Design review of an antibody Fv against a Novosphingobium histidine kinase

The starting design was an antibody Fv for which the model found no dependable placement on the target. That target was a largely helical sequence, possibly a single domain, from the nitrogen fixation/metabolism regulation signal transduction histidine kinase of Novosphingobium.

Target: MLPRELLHELKQPLNVIRLATDNIRVRILPLLESGEAGYLEAKLDRIERQIHRAARLWDNGGDSAEPVAPDGHKPL

Starting design: VH: EVQLVQSGAEVKKPGESLKISCKGSGYDFTFYAIHWVRQAPGQRLEWMGSIFPLLRIPAYNQKFKDRFVFSLDTSVSTAYLQISSLKAEDTAVYYCARNDLGYMGYWGQGTTVTVSS VL: DIQMTQSPSSVSASVGDRVTITCSASQGTGYRLNWYQQKPGKAPKLLIYHADMLQSGVPSRFSGSGSGTDFTLTISSLQPEDFATYYCQYSRYFLVTFGGGTKLEIK

Backbone model:
């Protein structure tokens, strides 16, 4: 288990990664054809899922993260 | 320690404008998006939108696309909410909150806005 | 649009009671549901994030469970300081929705 202070330090780069992926969703997905947009969106969702899993490990999160269903990452 | 400090209460008349500030400290302001949340008296929390510091991209709840403008000044680690053409229904407490991996981990104290004749 | 239905809208309970608050989404949300506590005149405070992760500094009597569309906040033994309004919240990208809130009153 990482010390709580170190966990706070590691959380910042995860937020930068999350922010970057969110920006890509906003700026790039609308410019792509549906097949390419679907592919990129799936990869971005996979990155988000790993960020979530990392956060669970750092905060003593308990059980495994729920798998994201194929439709669980659709734009709303 | 992480803090978000908002500007003080405002009493306004319909048709006027105001600008609420939200100053972040204790962290790198550019690493986190800022949410704006409204709560009218006796009502539920209402998400207004967010702004992302690195690209300064606002995302608005459709309900708030018109008279509400989010902005940033990263040189002073401050987010702003500007409301124009104030209406009585804008009477509410306005909160800023820092986005932490899809949740609002830290909140400002709120800015009470009263719009009355 | 995702609709979040929170129930009950209010509840009266005694110190020591187990209290359960539910939140239902109109679509699957995965783990993207958070819980907040708000006391009168104060800003909301995060309790639970990502469905079941306890925020630092929050007492262990608070717990979250659920996935998909149905989520539960549980207070295992109600304390006097738990008098407040509780909100669930969905968050994904640029879509954030709060539930209607549950006002917890102590008998």
């Amino acid at each position: 288990m990482l010390p709580r202070e170190l966990l706070h330090e590691l959380k910042q780069p995860l937020n930068v990664i999350r922010l970057a992926t969110d920006n890509i969703r906003v700026r790039i997905l609308p410019l792509l054809e549906s097949g390419e947009a679907g592919y990129l969106e799936a990869k971005l969702d996979r990155i988000e899922r790993q960020i979530h899993r990392a956060a669970r490990l750092w905060d003593n999160g308990g059980d495994s993260a729920e798998p994201v269903a194929p439709d669980g990452h659709k734009p709303l | 320690e992480v803090q978000l400090v908002q500007s003080g209460a405002e009493v306004k008349k319909p048709g006027e404008s105001l600008k609420i500030s939200c100053k972040g400290s204790g962290y790198d302001f550019t690493f986190y998006a800022i949410h704006w949340v409204r709560q009218a008296p006796g009502q539920r929390l209402e998400w207004m939108g967010s702004i992302f510091p690195l690209l300064r991209i606002p995302a608005y709840n459709q309900k708030f696309k018109d008279r509400f403008v989010f902005s940033l000044d990263t040189s002073v680690s401050t987010a702003y909410l500007q409301i124009s053409s104030l209406k009585a229904e804008d009477t509410a407490v306005y909160y800023c909150a820092r986005n932490d991996l899809g949740y609002m981990g830290y909140w400002g104290q709120g800015t009470t806005v009263t719009v009355s004749s | 649009d995702i609709q979040m239905t929170q129930s009950p809208s209010s509840v009266s309970a005694s110190v020591g009671d187990r209290v359960t608050i539910t939140c239902s989404a109109s679509q699957g949300t995965g783990y993207r549901l958070n819980w907040y506590q708000q006391k009168p005149g104060k800003a909301p405070k995060l309790l639970i994030y990502h469905a079941d992760m306890l925020q630092s500094g929050v007492p262990s009597r608070f717990s979250g469970s659920g996935s998909g569309t149905d989520f539960t906040l549980t207070i295992s033994s109600l304390q006097p300081e738990d008098f407040a309004t509780y909100y669930c919240q969905y968050s994904r990208y640029f879509l954030v929705t709060f539930g209607g809130g549950t006002k917890l009153e102590i008998k």

Every structure and binding outcome here was computed, and nothing was measured. Residues are numbered sequentially along each chain. Each step was made on, and compared with, the reference, meaning the best design up to that point.

Step 1. Heavy-chain L101A, in CDR-H3, was predicted to weaken binding. Alanine removed most of a hydrophobic side chain, but neither version had a reliable pose, so the loss could not be traced to a contact.

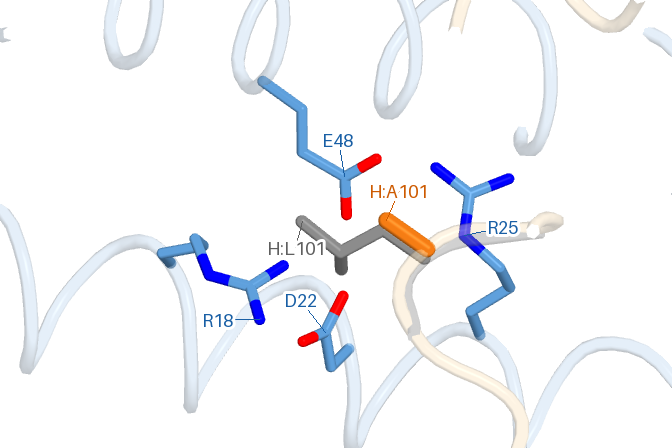
Heavy-chain L101A in an overlay near target R18, D22, R25 and E48, with the old side chain gray, the new one orange and target residues blue. Each close-up shows one of several predicted models, with close polar atoms joined by dashes; only those that persist from model to model count as bonds in the text.

Step 2. Light-chain R92L, Y93H and L95A, made together in CDR-L3, left predicted binding about the same. The loop gave up a positive charge and some bulk, and the Fv's placement stayed uncertain. The starting design remained the reference.

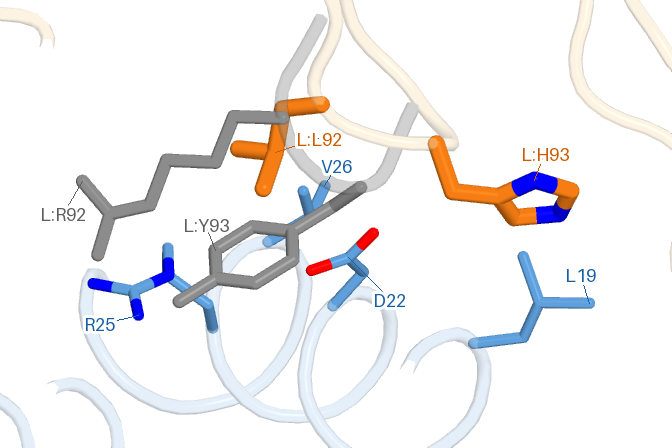
Light-chain R92L and Y93H in an overlay with target L19, D22, R25 and V26.

Step 3. Heavy-chain Y32R, in CDR-H1, was expected to reduce affinity. A flexible, positively charged side chain took the place of an aromatic ring, with no settled interface on either side of the comparison to explain the result.

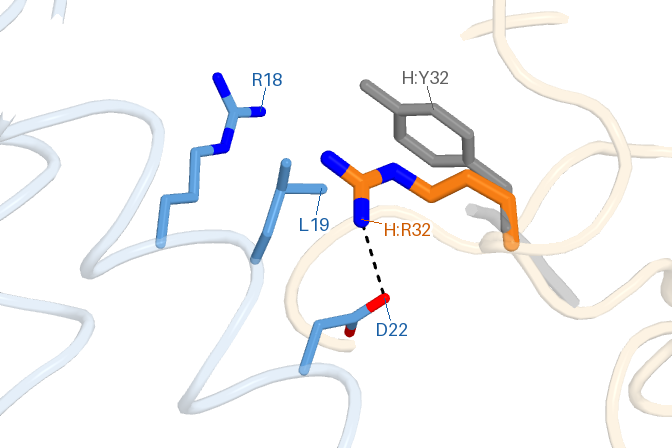
Heavy-chain Y32R in an overlay with target R18, L19 and D22.

Step 4. Heavy-chain L101K made the Fv less likely to bind, by the model. The pose was again unresolved. Since both shortening and charging this CDR-H3 residue had fared poorly, leucine's hydrophobic bulk may have been useful.

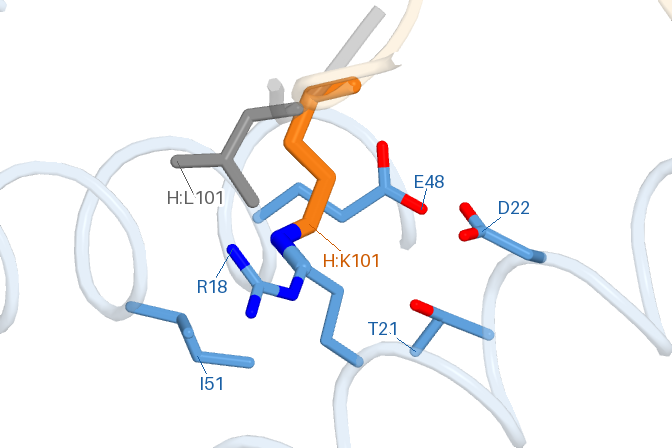
Heavy-chain L101K in an overlay with target R18, T21, D22, E48 and I51.

Step 5. Heavy-chain F31Y (CDR-H1), with light-chain M53L (CDR-L2) and Y90F (CDR-L3), gave a predicted loss. All were conservative replacements, and without trustworthy contacts none could be singled out as the cause.

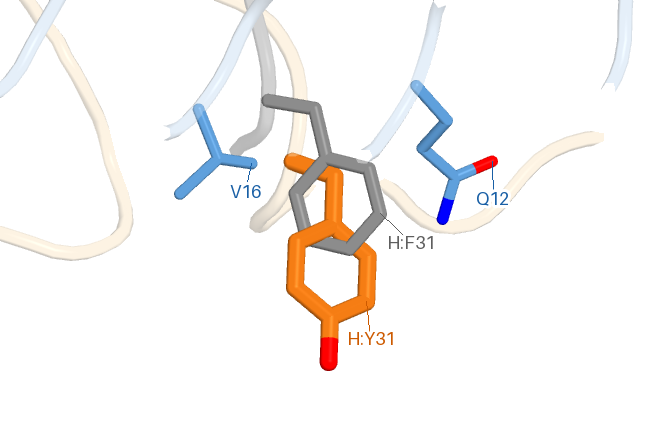
Heavy-chain F31Y beside target Q12 and V16.

Step 6. Heavy-chain N99H, in CDR-H3, was predicted to weaken binding. A small amide became a larger imidazole ring, but neither design docked convincingly enough to show why that mattered.

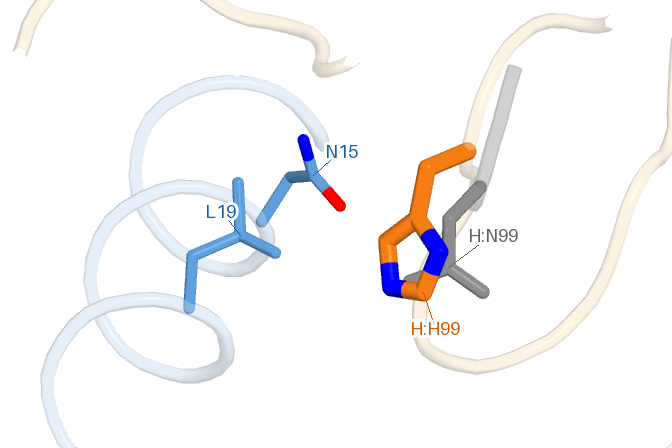
Heavy-chain N99H beside target N15 and L19.

Step 7. Light-chain L95F, in CDR-L3, made no appreciable difference to expected affinity. The new ring found no consistent partner on the target, which fitted the neutral result. The starting design was kept.

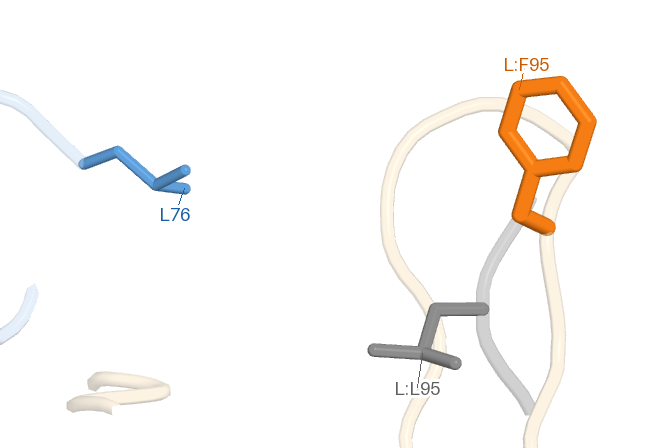
Light-chain L95F shown with target L76.

Step 8. Heavy-chain N99Q and D100F (CDR-H3), with light-chain Y31F (CDR-L1), were expected to enhance affinity. A defined pose emerged where there had been none. Heavy-chain F100 lay against target K11 and N15, while heavy-chain Q99 only grazed target N15 and L19. Light-chain F31 rested on target E48 and H52, in a second helical stretch. Phenyl rings can cover the nonpolar portions of such polar side chains, which may have helped seat the Fv, although the gain belonged to the replacements as a group. This design became the reference.

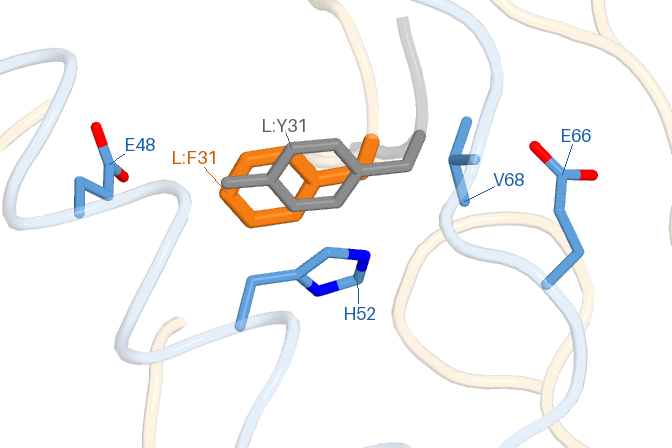
Light-chain Y31F among target E48, H52, E66 and V68.

Step 9. Heavy-chain L101F brought a predicted loss. In the reference, this leucine packed against target R18 and I51, with backbone hydrogen bonding to target N15 and R18. With phenylalanine the pose became uncertain. Alanine and lysine had also done worse on the starting design, so the position appeared to need leucine's size and branched shape as well as its hydrophobicity.

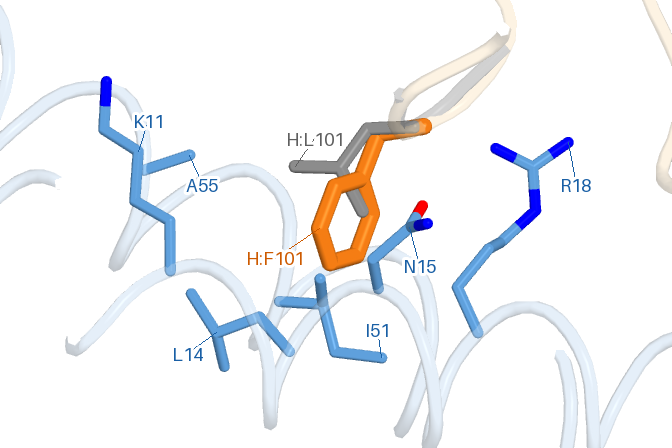
Heavy-chain L101F in an overlay with target K11, L14, N15, R18, I51 and A55.

Step 10. Heavy-chain A33K, in CDR-H1, was expected to reduce affinity sharply. The alanine had just brushed target L19, and the lysine variant had no dependable placement. There was probably too little room for a long, charged side chain beside that hydrophobic residue.

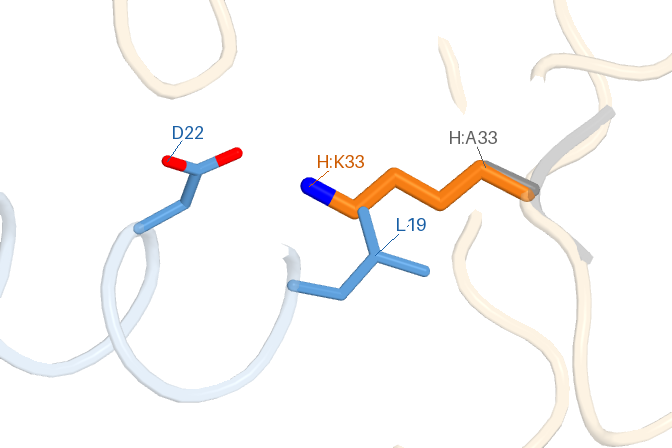
Heavy-chain A33K in an overlay with target L19 and D22.

Step 11. Light-chain D52W, in CDR-L2, left the Fv much less likely to bind, by the model. The aspartate had formed a salt bridge with target R56, whereas the tryptophan variant did not settle on the target. Loss of the charge pairing was a plausible cause, and the indole's bulk may have added to it.

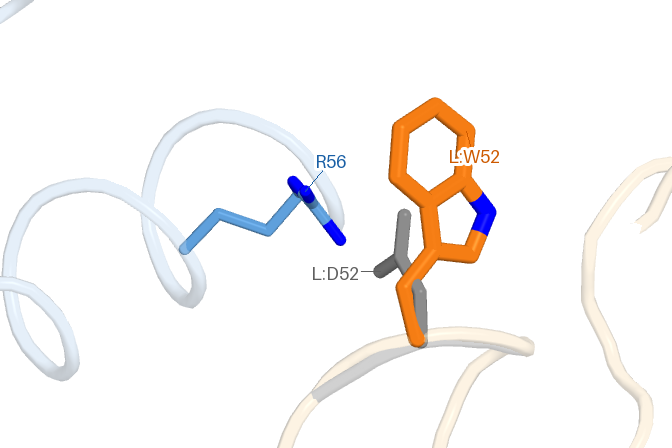
Light-chain D52W in an overlay with target R56.

Step 12. Light-chain F31H, in CDR-L1, produced a large predicted loss. Phenylalanine had lain against target E48 and H52, and the smaller, more polar histidine did not sustain a clear pose. The starting design had also lacked one with tyrosine here, so a wholly nonpolar ring may have suited this patch best.

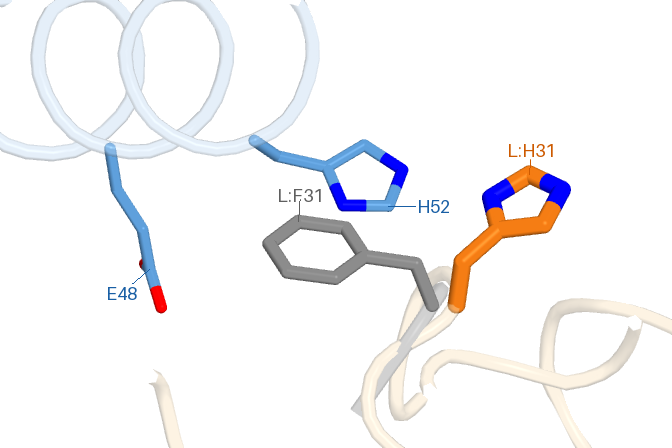
Light-chain F31H in an overlay with target E48 and H52.

Step 13. Light-chain Y49F, a framework replacement, was predicted to weaken binding greatly. The tyrosine had hydrogen-bonded to target D59, and without its hydroxyl the model could no longer place the Fv with confidence. Because the ring was retained, the result pointed to that polar bond as an important support for this pose.

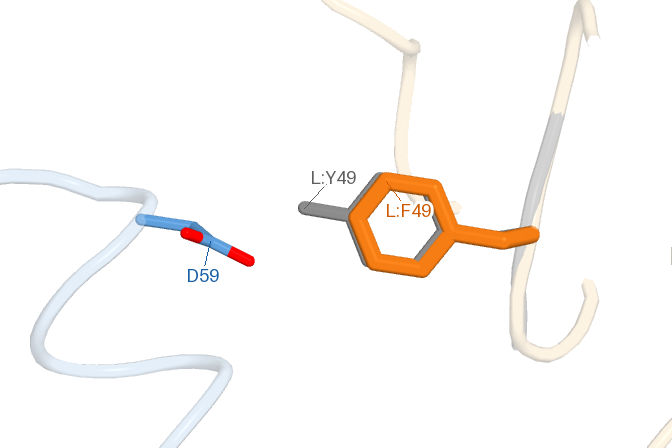
Light-chain Y49F in an overlay with target D59.

Step 14. Heavy-chain F52Y, L54S and L55V, all in CDR-H2, were expected to reduce affinity. In the reference, heavy-chain F52 covered target L19 and heavy-chain L54 met target V16, while heavy-chain L55 had no lasting contact. The variant's pose was unresolved. Adding hydroxyls opposite hydrophobic target residues may have been costly, but the effects could not be separated.

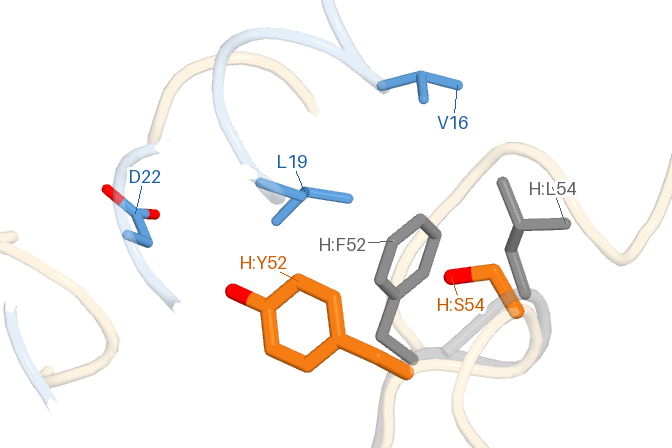
Heavy-chain F52Y and L54S in an overlay with target V16, L19 and D22.

Step 15. Heavy-chain F100N, in CDR-H3, led to a steep predicted loss. The ring had packed against target K11 and N15, and with asparagine no reliable pose remained. A short polar side chain presumably could not cover the same surface. This supported a role for the phenylalanine in the gain at step 8, where it had replaced the similarly sized aspartate.

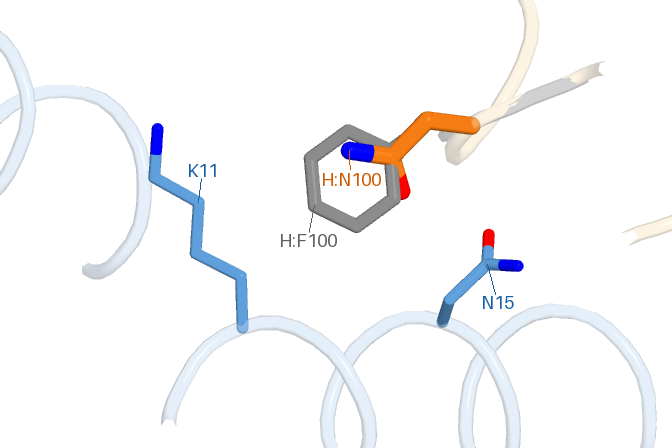
Heavy-chain F100N in an overlay with target K11 and N15.

Step 16. Heavy-chain F31D, in CDR-H1, was predicted to strengthen binding. Aspartate gave up the ring's packing on target Q12 and V16 but kept the backbone hydrogen bond to target N15, and the pose shifted. Heavy-chain F52 gained packing on target D22 and N23, and heavy-chain Q99 formed a hydrogen bond to target R18. Meanwhile heavy-chain Y32 stopped packing on target N15, heavy-chain L54 left target V16, and heavy-chain L101 lost its backbone hydrogen bond to target R18. The aspartate made no salt bridge, so the benefit may have come from the Fv reseating once the bulky ring was gone. This became the reference.

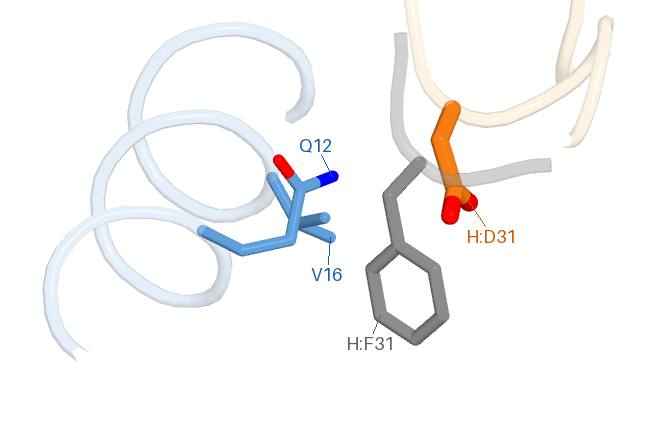
Heavy-chain F31D beside target Q12 and V16.

Step 17. Heavy-chain L55V, in CDR-H2, made the Fv more likely to bind, by the model. Leucine had reached target N23 in the shifted pose, and the shorter valine kept that contact. Elsewhere, light-chain F31 gained packing on P67 in a target loop, and heavy-chain F52 lost its contact with target N23. These small changes did not clearly explain the gain. The same replacement had been part of the unfavorable group in step 14, on an earlier reference, which showed how a group can hide a useful member. The valine was carried forward.

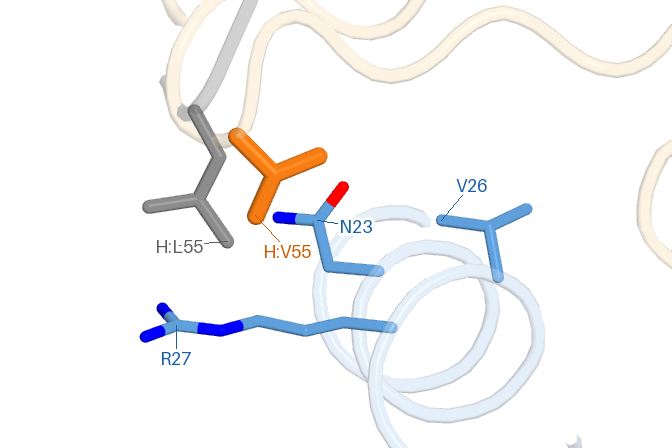
Heavy-chain L55V beside target N23, V26 and R27.

Step 18. Heavy-chain I57P, in CDR-H2, was expected to reduce affinity substantially. Isoleucine had packed against target V26 and R27, and the proline variant had no convincing pose. Proline offers less hydrophobic reach and constrains the backbone, and either effect could have disturbed the loop.

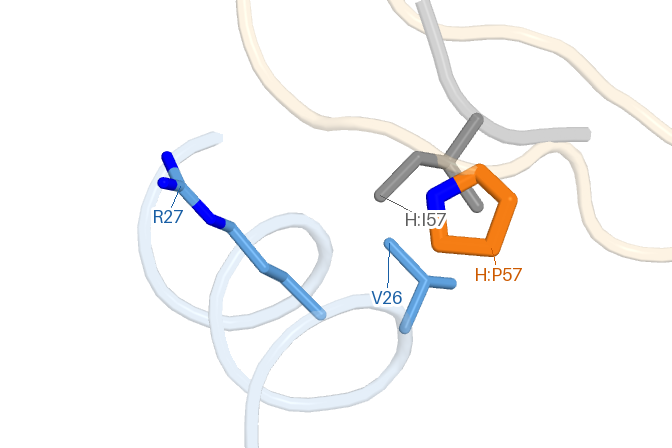
Heavy-chain I57P in an overlay with target V26 and R27.

The best design overall was that of step 17, carrying heavy-chain F31D, L55V, N99Q and D100F with light-chain Y31F. It was predicted to bind far better than the start, with a moderately confident interface.

Final design: VH: EVQLVQSGAEVKKPGESLKISCKGSGYDFTDYAIHWVRQAPGQRLEWMGSIFPLVRIPAYNQKFKDRFVFSLDTSVSTAYLQISSLKAEDTAVYYCARQFLGYMGYWGQGTTVTVSS VL: DIQMTQSPSSVSASVGDRVTITCSASQGTGFRLNWYQQKPGKAPKLLIYHADMLQSGVPSRFSGSGSGTDFTLTISSLQPEDFATYYCQYSRYFLVTFGGGTKLEIK

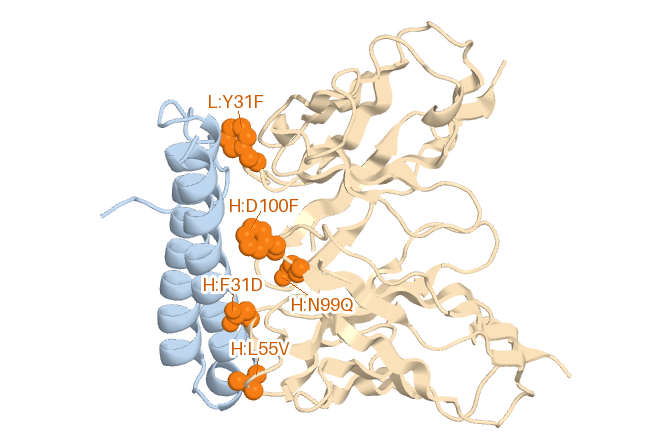
The whole final complex, with the target pale blue, the binder pale orange and side chains that differ from the start as orange spheres.

Along the target helix from K11 to R27, the predictions favored well-fitted hydrophobic side chains supported by hydrogen bonds. Heavy-chain F100 supplied a ring over target K11, Q12 and N15, and heavy-chain L101 a branched side chain against target K11, L14 and N15. Farther along, heavy-chain F52, V55 and I57 covered target L19, D22, N23, V26 and R27 between them. Heavy-chain Y32 and Q99 hydrogen-bonded to target Q12 and R18, while the small heavy-chain D31 kept a backbone bond to target N15. Light-chain Y93 and F94 added packing around target R25 and backbone bonds to target R18, D22 and E48.

On the second helical stretch, the predictions favored complementary charge. Light-chain D52 paired with target R56, and light-chain R32 and R92 with target E48 and D45, although neither arginine was tested alone. Light-chain F31 provided a nonpolar ring, finally resting on target R56 and P67. Light-chain Y49 appeared worth keeping for its hydroxyl, even though its bond to target D59 was not among the final contacts, where light-chain M53 packed on that residue.

In the heavy chain, the predictions argued against a long charged residue at 33, arginine at 32, proline at 57, a small polar residue at 100, and shrinking, charging or enlarging L101. In the light chain, they argued against histidine at 31, removing the hydroxyl at 49, and trading the acid at 52 for a bulky ring.